Scientist: The target is a Roadblock/LC7 domain-containing protein from Nitrososphaerota, possibly just one domain of it. The site spans a helical surface and neighbouring loops and strands, and the binder is a helical minibinder of 93 residues.

The target sequence is MNHQQLIDTIMNNDKNIRFTTICNMVGDIEVTGQSEGIEKFLTTEETKENLESAAQAWLHARKTIAKKIGKGLYTLTAYEKLKRVTVPLEDGFLLLATMDNTCDQTQTIDGILKLVHNHA

The starting binder is MSKKEYKKEFVKFLKEIAIEVYTYALEKLKEIADKMSPEKQKKIEQDIDKLFKFLLDLVDEFLNDDDDDDDDDEELQIQVFLAALQKIQRLVN

A model of the two together, with the target as the first chain:
Amino acid sequence: MNHQQLIDTIMNNDKNIRFTTICNMVGDIEVTGQSEGIEKFLTTEETKENLESAAQAWLHARKTIAKKIGKGLYTLTAYEKLKRVTVPLEDGFLLLATMDNTCDQTQTIDGILKLVHNHA
Amino acid sequence: MSKKEYKKEFVKFLKEIAIEVYTYALEKLKEIADKMSPEKQKKIEQDIDKLFKFLLDLVDEFLNDDDDDDDDDEELQIQVFLAALQKIQRLVN
């Protein structure tokens, strides 16, 4: 899977997406995309720490919950200033995207998932 | 060799690799300690210890996985194991 191409496609198809990154399951960032003119809320270190935590949660869920109720598709976390989505990729990496609270979250998440599946 | 015996030997091999990388990383950290603050040295050592414990926990999951039908889980577990080893090596190189 070409991770840079995936991020570029996601960012080009939905202008409500502020930031997208892909890391391995120990939180090492591979690629990042940022919307022009959008300020970052988190430092690079803060982003890495949040990615490590998200990756660990996905590894745990895969060994426990997913065996009973099926593969996890995504998570959504809503903050006062933005929304975050994480998506496990089929090659074992983790995608994280942030979006504005004003967007249609269902439409944006569906668009991300379709692009991830088409790129797999 | 039975599948259970094969898993035990594979787990032993992975643990040996993890111990070798851990030992190398701690020795390397001591060699370069003069070139960093005590606080940075302690942080790196803590990160190495944390990753090593993570590696051992991951390897023990291989023994407890009774579901032989999911080869994708085994590929992911090995991929994560290797990424963690590389992360330890980067901390001291």

Colleague: All the structures and binding outcomes we discuss are computed, not measured. Each step alters the running best and is compared with it.

Scientist: What does F54L do, in the binder's second helix?

Colleague: It is expected to help. Phe54 only grazes the target's Val26 and Leu59, whereas leucine settles against Leu59, and the binder's Leu51 now meets Val26. The smaller side chain probably lets these hydrophobic surfaces fit more closely. This becomes the running best.

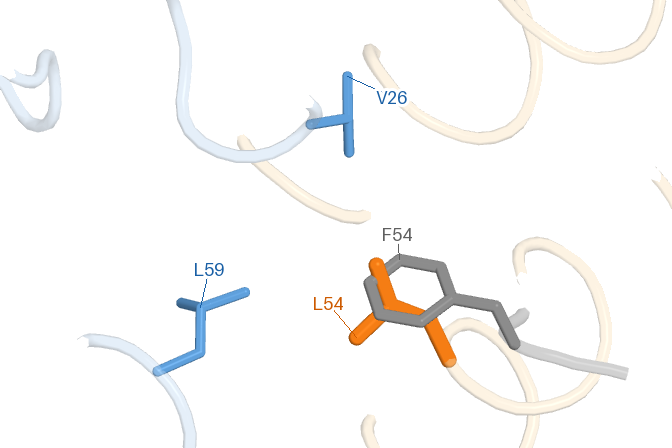
F54L beside target Val26 and Leu59, with the old side chain gray, the new one orange and target residues blue. Dashes in these pictures mark polar contacts in a single prediction; the discussion ignores those that don't recur across predictions.

Scientist: What about E61D, D73S and K87E together?

Colleague: Predicted binding is greatly reduced, and the binder cannot be placed reliably. In the running best, Glu61 pairs with the target's Lys63 and Asp73 with its Arg62. Lys87 forms salt bridges to target Asp28 and Glu52 and a hydrogen bond to the Val26 backbone. Serine removes a charge and Glu87 would face other acids, so either could be responsible.

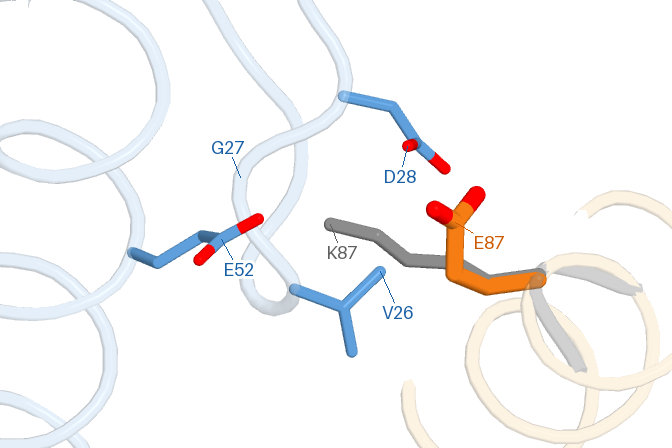
K87E laid onto the earlier pose, with target Val26, Gly27, Asp28 and Glu52.

Scientist: And K43R, L51S, D72N and L76V?

Colleague: That set is expected to hurt badly, leaving no dependable pose. The binder's Lys43 and Asp72 have little or no target contact, but Leu51 rests on target Val26, and Leu76 on Arg62 and Gly92. Shrinking both leucines plausibly strips away hydrophobic contact.

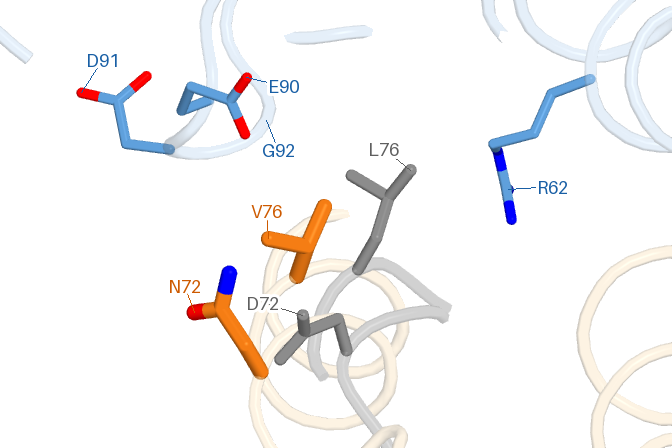
L76V and D72N near target Arg62, Glu90, Asp91 and Gly92.

Scientist: How does A83Q fare, in the third helix?

Colleague: Predicted binding is reduced. Ala83 just brushes the target's Asn24 and Val26, while glutamine presses against both and hydrogen-bonds to the Met25 backbone. Those added contacts don't explain the loss, so alanine stays.

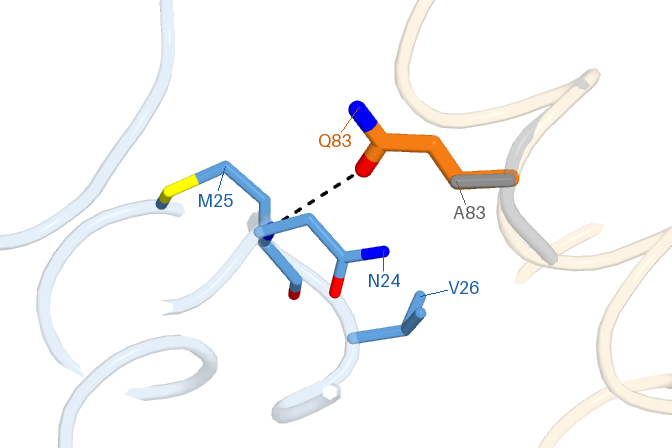
A83Q beside target Asn24, Met25 and Val26.

Scientist: What happens with D70T, D73E and V80E?

Colleague: Predicted binding is sharply reduced, with no trustworthy placement. Asp70 lies in a binder loop with no steady target contact, and Glu73 retains the charge that pairs with target Arg62. My suspicion falls on V80E, which puts an acid where valine nestles against the target's hydrophobic Met25 and Leu59.

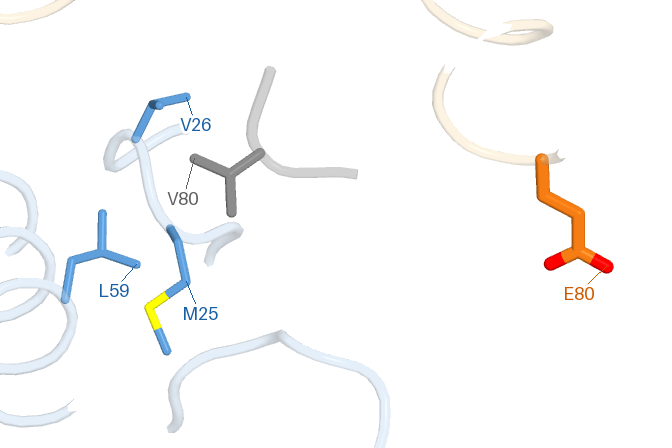
V80E laid onto the earlier pose, with target Met25, Val26 and Leu59.

Scientist: Suppose the replacements are K43R, D72F and K87L.

Colleague: They are expected to hurt a great deal, and the pose becomes uncertain. The first two alter binder residues that hardly engage the target. Leucine at 87 could offer hydrophobic contact, but cannot reproduce lysine's salt bridges or its hydrogen bond to target Val26, which makes it the likeliest cause.

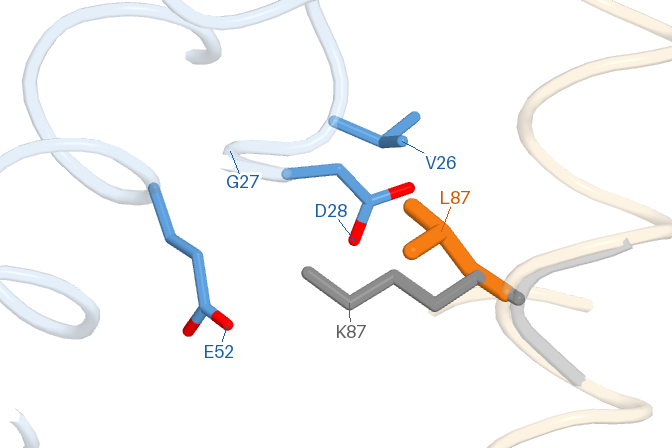
K87L laid onto the earlier pose, with target Val26, Gly27, Asp28 and Glu52.

Scientist: How about D70Y, D73A and R90A?

Colleague: Predicted binding is heavily reduced, and no clear arrangement emerges. The alanines remove the charges that link binder Asp73 to target Arg62 and binder Arg90 to target Asp28. That probably matters more than the tyrosine in the loop, though the effects can't be separated.

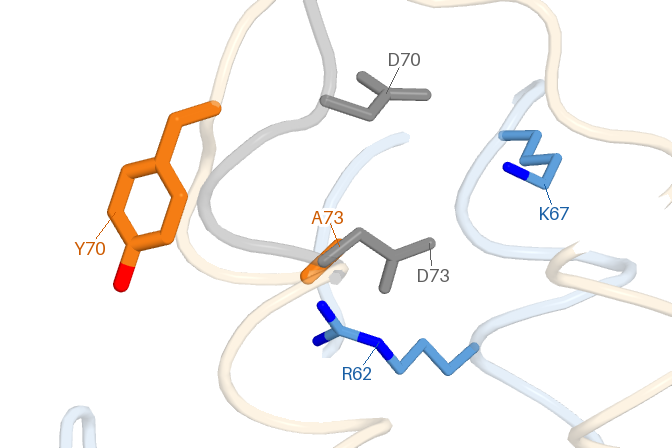
D73A and D70Y laid onto the earlier pose, with target Arg62 and Lys67.

Scientist: Where do L54A, Q79N and K87D lead?

Colleague: To greatly reduced predicted binding, again without a reliable pose. Alanine offers less surface to the target's Leu59. Asparagine may be too short for the hydrogen bond Gln79 makes to the target's Asp91 backbone, and Asp87 would bring negative charge toward target Asp28 and Glu52. Any of these could contribute.

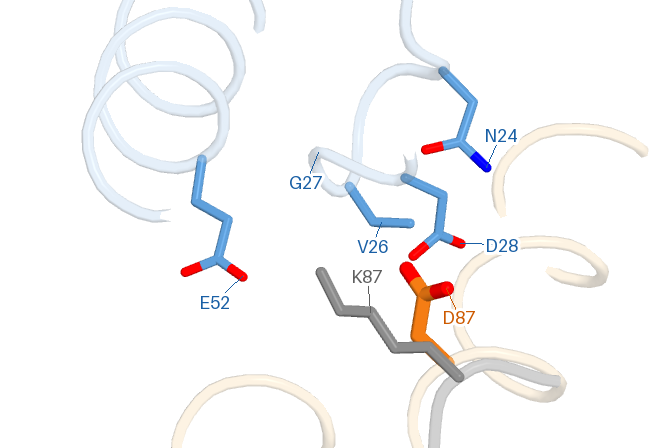
K87D laid onto the earlier pose, with target Asn24, Val26, Gly27, Asp28 and Glu52.

Scientist: What do D73E, L76Y and Q86E do?

Colleague: The combination is expected to hurt. Glu73 keeps the salt bridge to target Arg62, and Tyr76 retains leucine's contacts with Arg62 and Gly92 while also reaching Met25 and Leu59. Binder position 86 has no steady contact either way. The contacts leave the loss unexplained, though burying tyrosine's hydroxyl or adding an acid could carry a cost.

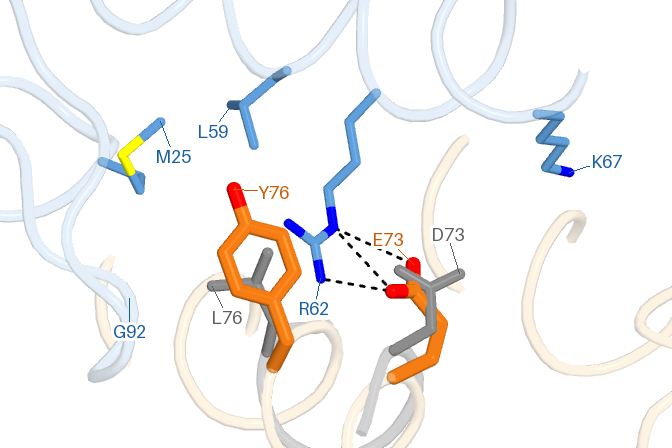
L76Y and D73E with target Met25, Leu59, Arg62, Lys67 and Gly92.

Scientist: And R90Q by itself?

Colleague: Predicted binding is reduced. The binder's Arg90 forms a salt bridge with target Asp28, which neutral glutamine only skims. Losing positive charge beside that acid seems a reasonable explanation.

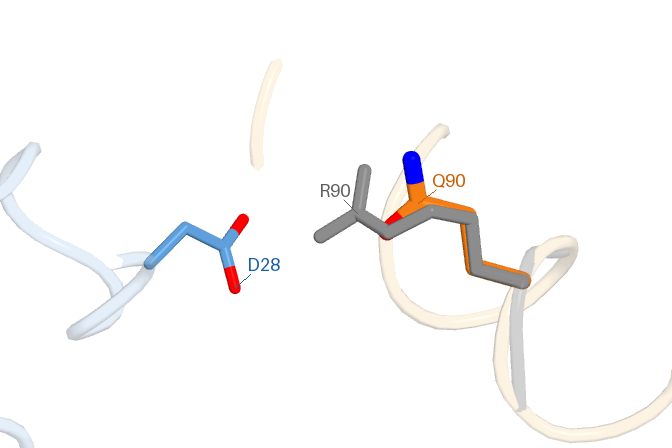
R90Q beside target Asp28.

Scientist: What comes of E61D, D73E and L76F?

Colleague: Predicted binding is improved, and all three enter the running best. Asp61 preserves the pairing with target Lys63, and the longer Glu73 lies along Arg62 as well as bridging to it. Phe76 spreads across the target's Met25, Leu59, Arg62 and Gly92, as tyrosine does, but without a hydroxyl. A nonpolar ring may suit that patch better, but the tyrosine and phenylalanine variants also differ at binder positions 61 and 86, so it can't take sole credit.

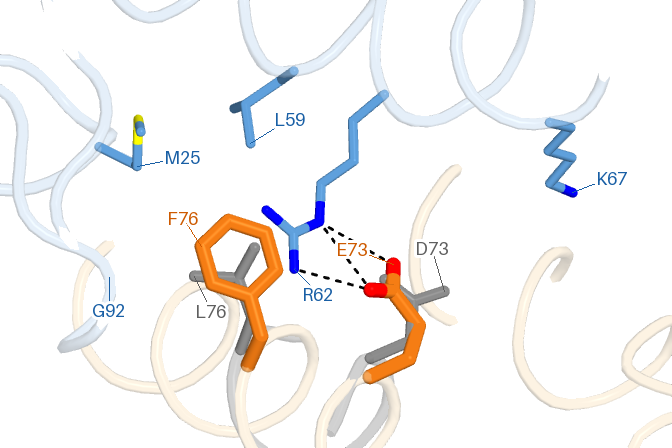
L76F and D73E with target Met25, Leu59, Arg62, Lys67 and Gly92.

Scientist: What is the effect of E73R?

Colleague: It is expected to hurt severely. The salt bridge to target Arg62 gives way to two positive charges close together. The binder's Gln79 also loses its hydrogen bond to the target's Asp91 backbone, although binder Ala83 moves against target Asn24. As this is a lone replacement, it is good evidence that the site favors an acid here.

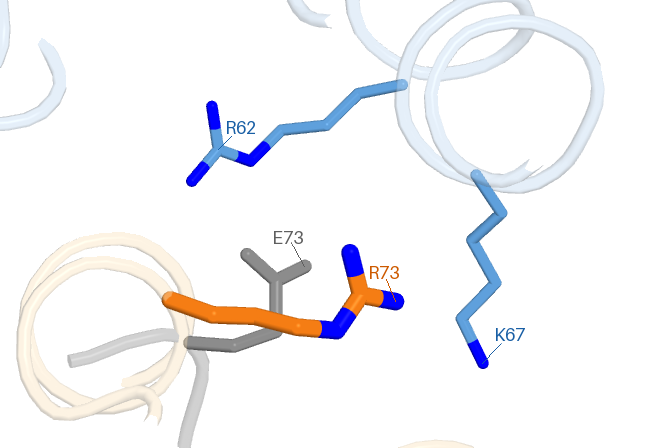
E73R near target Arg62 and Lys67.

Scientist: And if a step combines E73Y, A83S and K87G?

Colleague: Predicted binding is much reduced, and the binder's position is unresolved. Tyrosine lacks the charge for target Arg62, and glycine gives up all of Lys87's side-chain interactions while possibly loosening the helix. Serine is a modest change at a position that only brushes the target, so the lost charges are the stronger suspects.

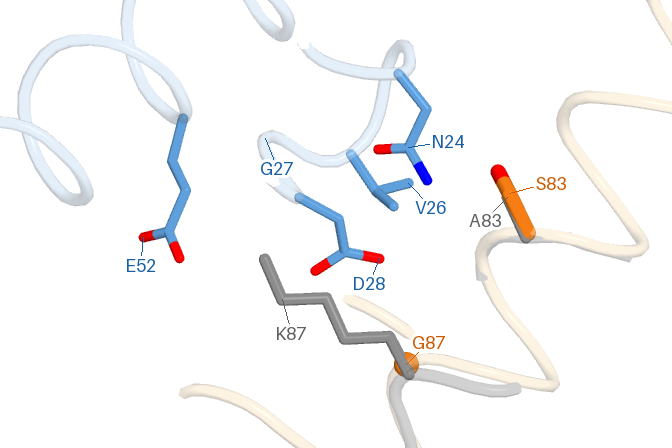
K87G and A83S laid onto the earlier pose, with target Asn24, Val26, Gly27, Asp28 and Glu52.

Scientist: What does D57S do, in the second helix?

Colleague: Predicted binding is essentially unchanged. Asp57 has only marginal contact with target Lys63, and serine makes a hydrogen bond to it. That bond may simply offset the lost charge attraction. The running best keeps aspartate.

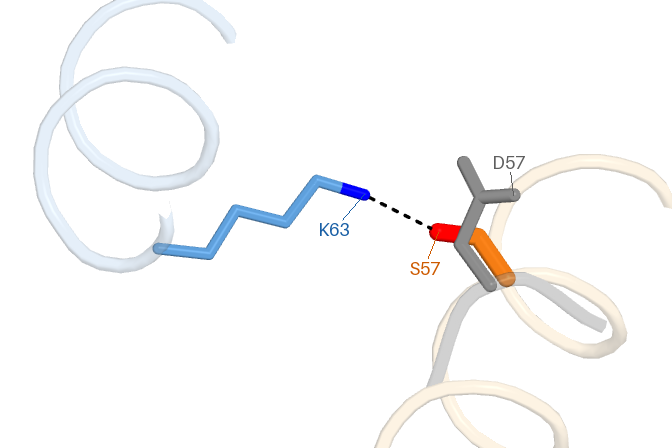
D57S beside target Lys63.

Scientist: How does R90K compare?

Colleague: It leaves predicted binding about the same, and arginine stays. Lysine makes only glancing contact with target Asp28, with no salt bridge. Since glutamine is expected to hurt here and lysine isn't, nearby positive charge may matter more than the exact pairing.

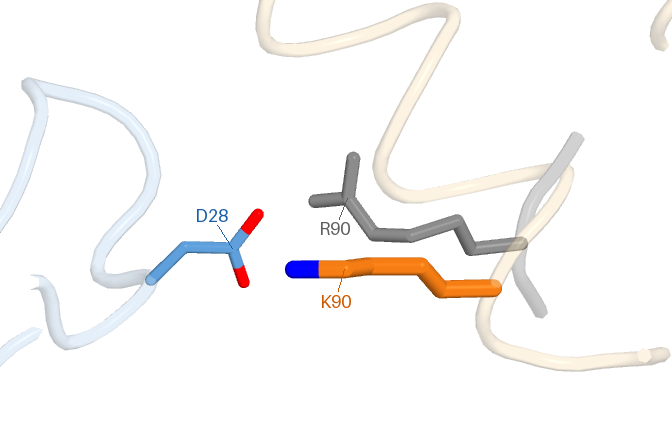
R90K beside target Asp28.

Scientist: What about V80M?

Colleague: Predicted binding is drastically reduced, with no convincing pose. Valine sits against the target's Met25 and Leu59. Methionine is hydrophobic too, but longer, so the space is probably tight. That also fits the earlier set containing V80E, another longer side chain.

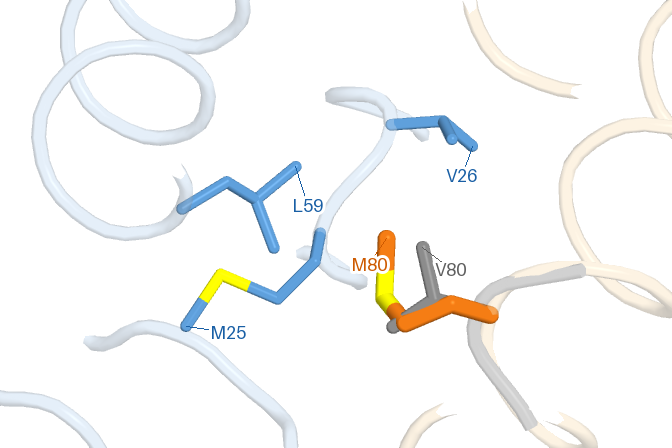
V80M with target Met25, Val26 and Leu59.

Scientist: What follows from K43Y, D61R, Q79L and A84F?

Colleague: Together they are expected to hurt greatly, and no placement is reliable. Arg61 would confront target Lys63 with a like charge, and Leu79 cannot hydrogen-bond to the target's Asp91 backbone. Phe84 adds bulk where alanine just reaches target Val26, while Tyr43 removes a positive charge near target Glu49. The loss can't be pinned on any one.

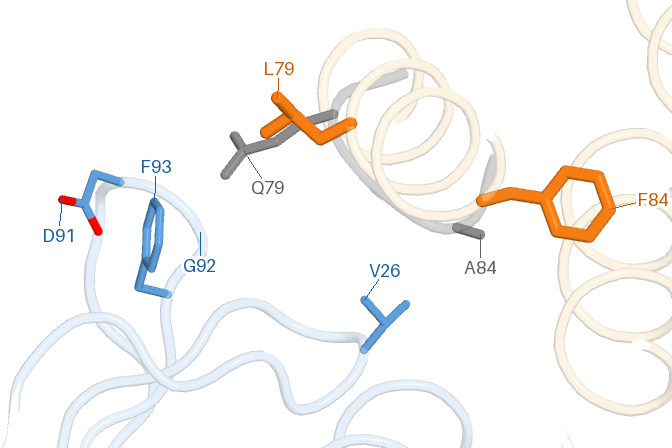
Q79L and A84F laid onto the earlier pose, with target Val26, Asp91, Gly92 and Phe93.

Scientist: And K7R, D47K, D71K and E74T?

Colleague: This step is expected to help, and it becomes the running best. Asp47, in the binder's second helix, sits close to the like-charged target Glu52, whereas lysine forms salt bridges with both Glu45 and Glu52. Binder positions 7, 71 and 74 have no steady target contact before or after, and Val80 loses touch with target Met25. Turning repulsion into attraction is the likeliest source of the gain, though D47K is never tested alone.

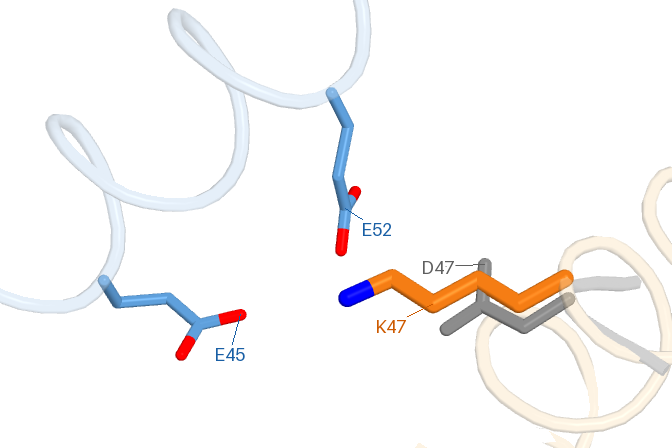
D47K with target Glu45 and Glu52.

Scientist: Which design comes out best overall?

Colleague: That last one, which carries K7R, D47K, F54L, E61D, D71K, D73E, E74T and L76F. Its predicted binding is greatly improved over the start, and its interface is modelled with confidence.

Its sequence is MSKKEYRKEFVKFLKEIAIEVYTYALEKLKEIADKMSPEKQKKIEQKIDKLFKLLLDLVDDFLNDDDDDDKDETEFQIQVFLAALQKIQRLVN

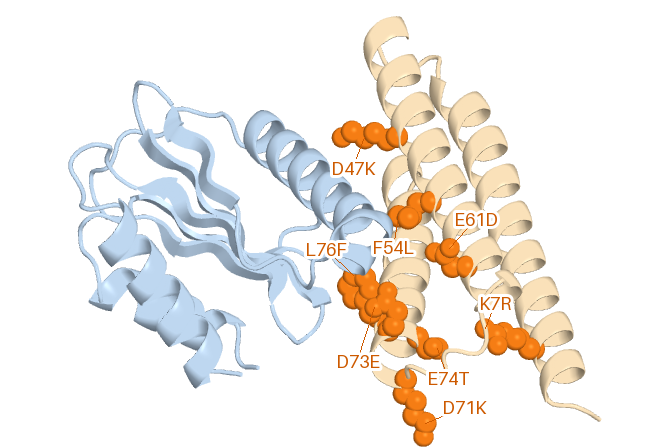
The final complex, with the target pale blue, the binder pale orange and side chains that differ from the start as orange spheres.

Scientist: So what does this target want from a binder?

Colleague: The predictions favor a closely fitted hydrophobic centre, supplied by the binder's second and third helices. Leu51 meets target Val26, Leu54 and Val80 meet Leu59, and Phe76 covers Met25, Leu59, Arg62 and Gly92. Size matters, with leucine preferred to phenylalanine at 54, valine to methionine at 80 and alanine to glutamine at 83.

Around that centre, they favor complementary charges. On the acidic side, binder Lys43 pairs with target Glu49, Lys47 with Glu45 and Glu52, Lys87 with Asp28 and Glu52, and Arg90 with Asp28, though lysine serves about as well at 90. On the basic side, binder Asp61 pairs with target Lys63 and Glu73 with Arg62. The binder's Gln79 and Lys87 add hydrogen bonds to the target backbone at Asp91 and Val26.

The clearest things to avoid are a positive charge at binder position 73, a longer side chain at 80 and loss of the charge at 90. Lys87 is also best kept, since every variant lacking it has far weaker predicted binding, although each carries other replacements too.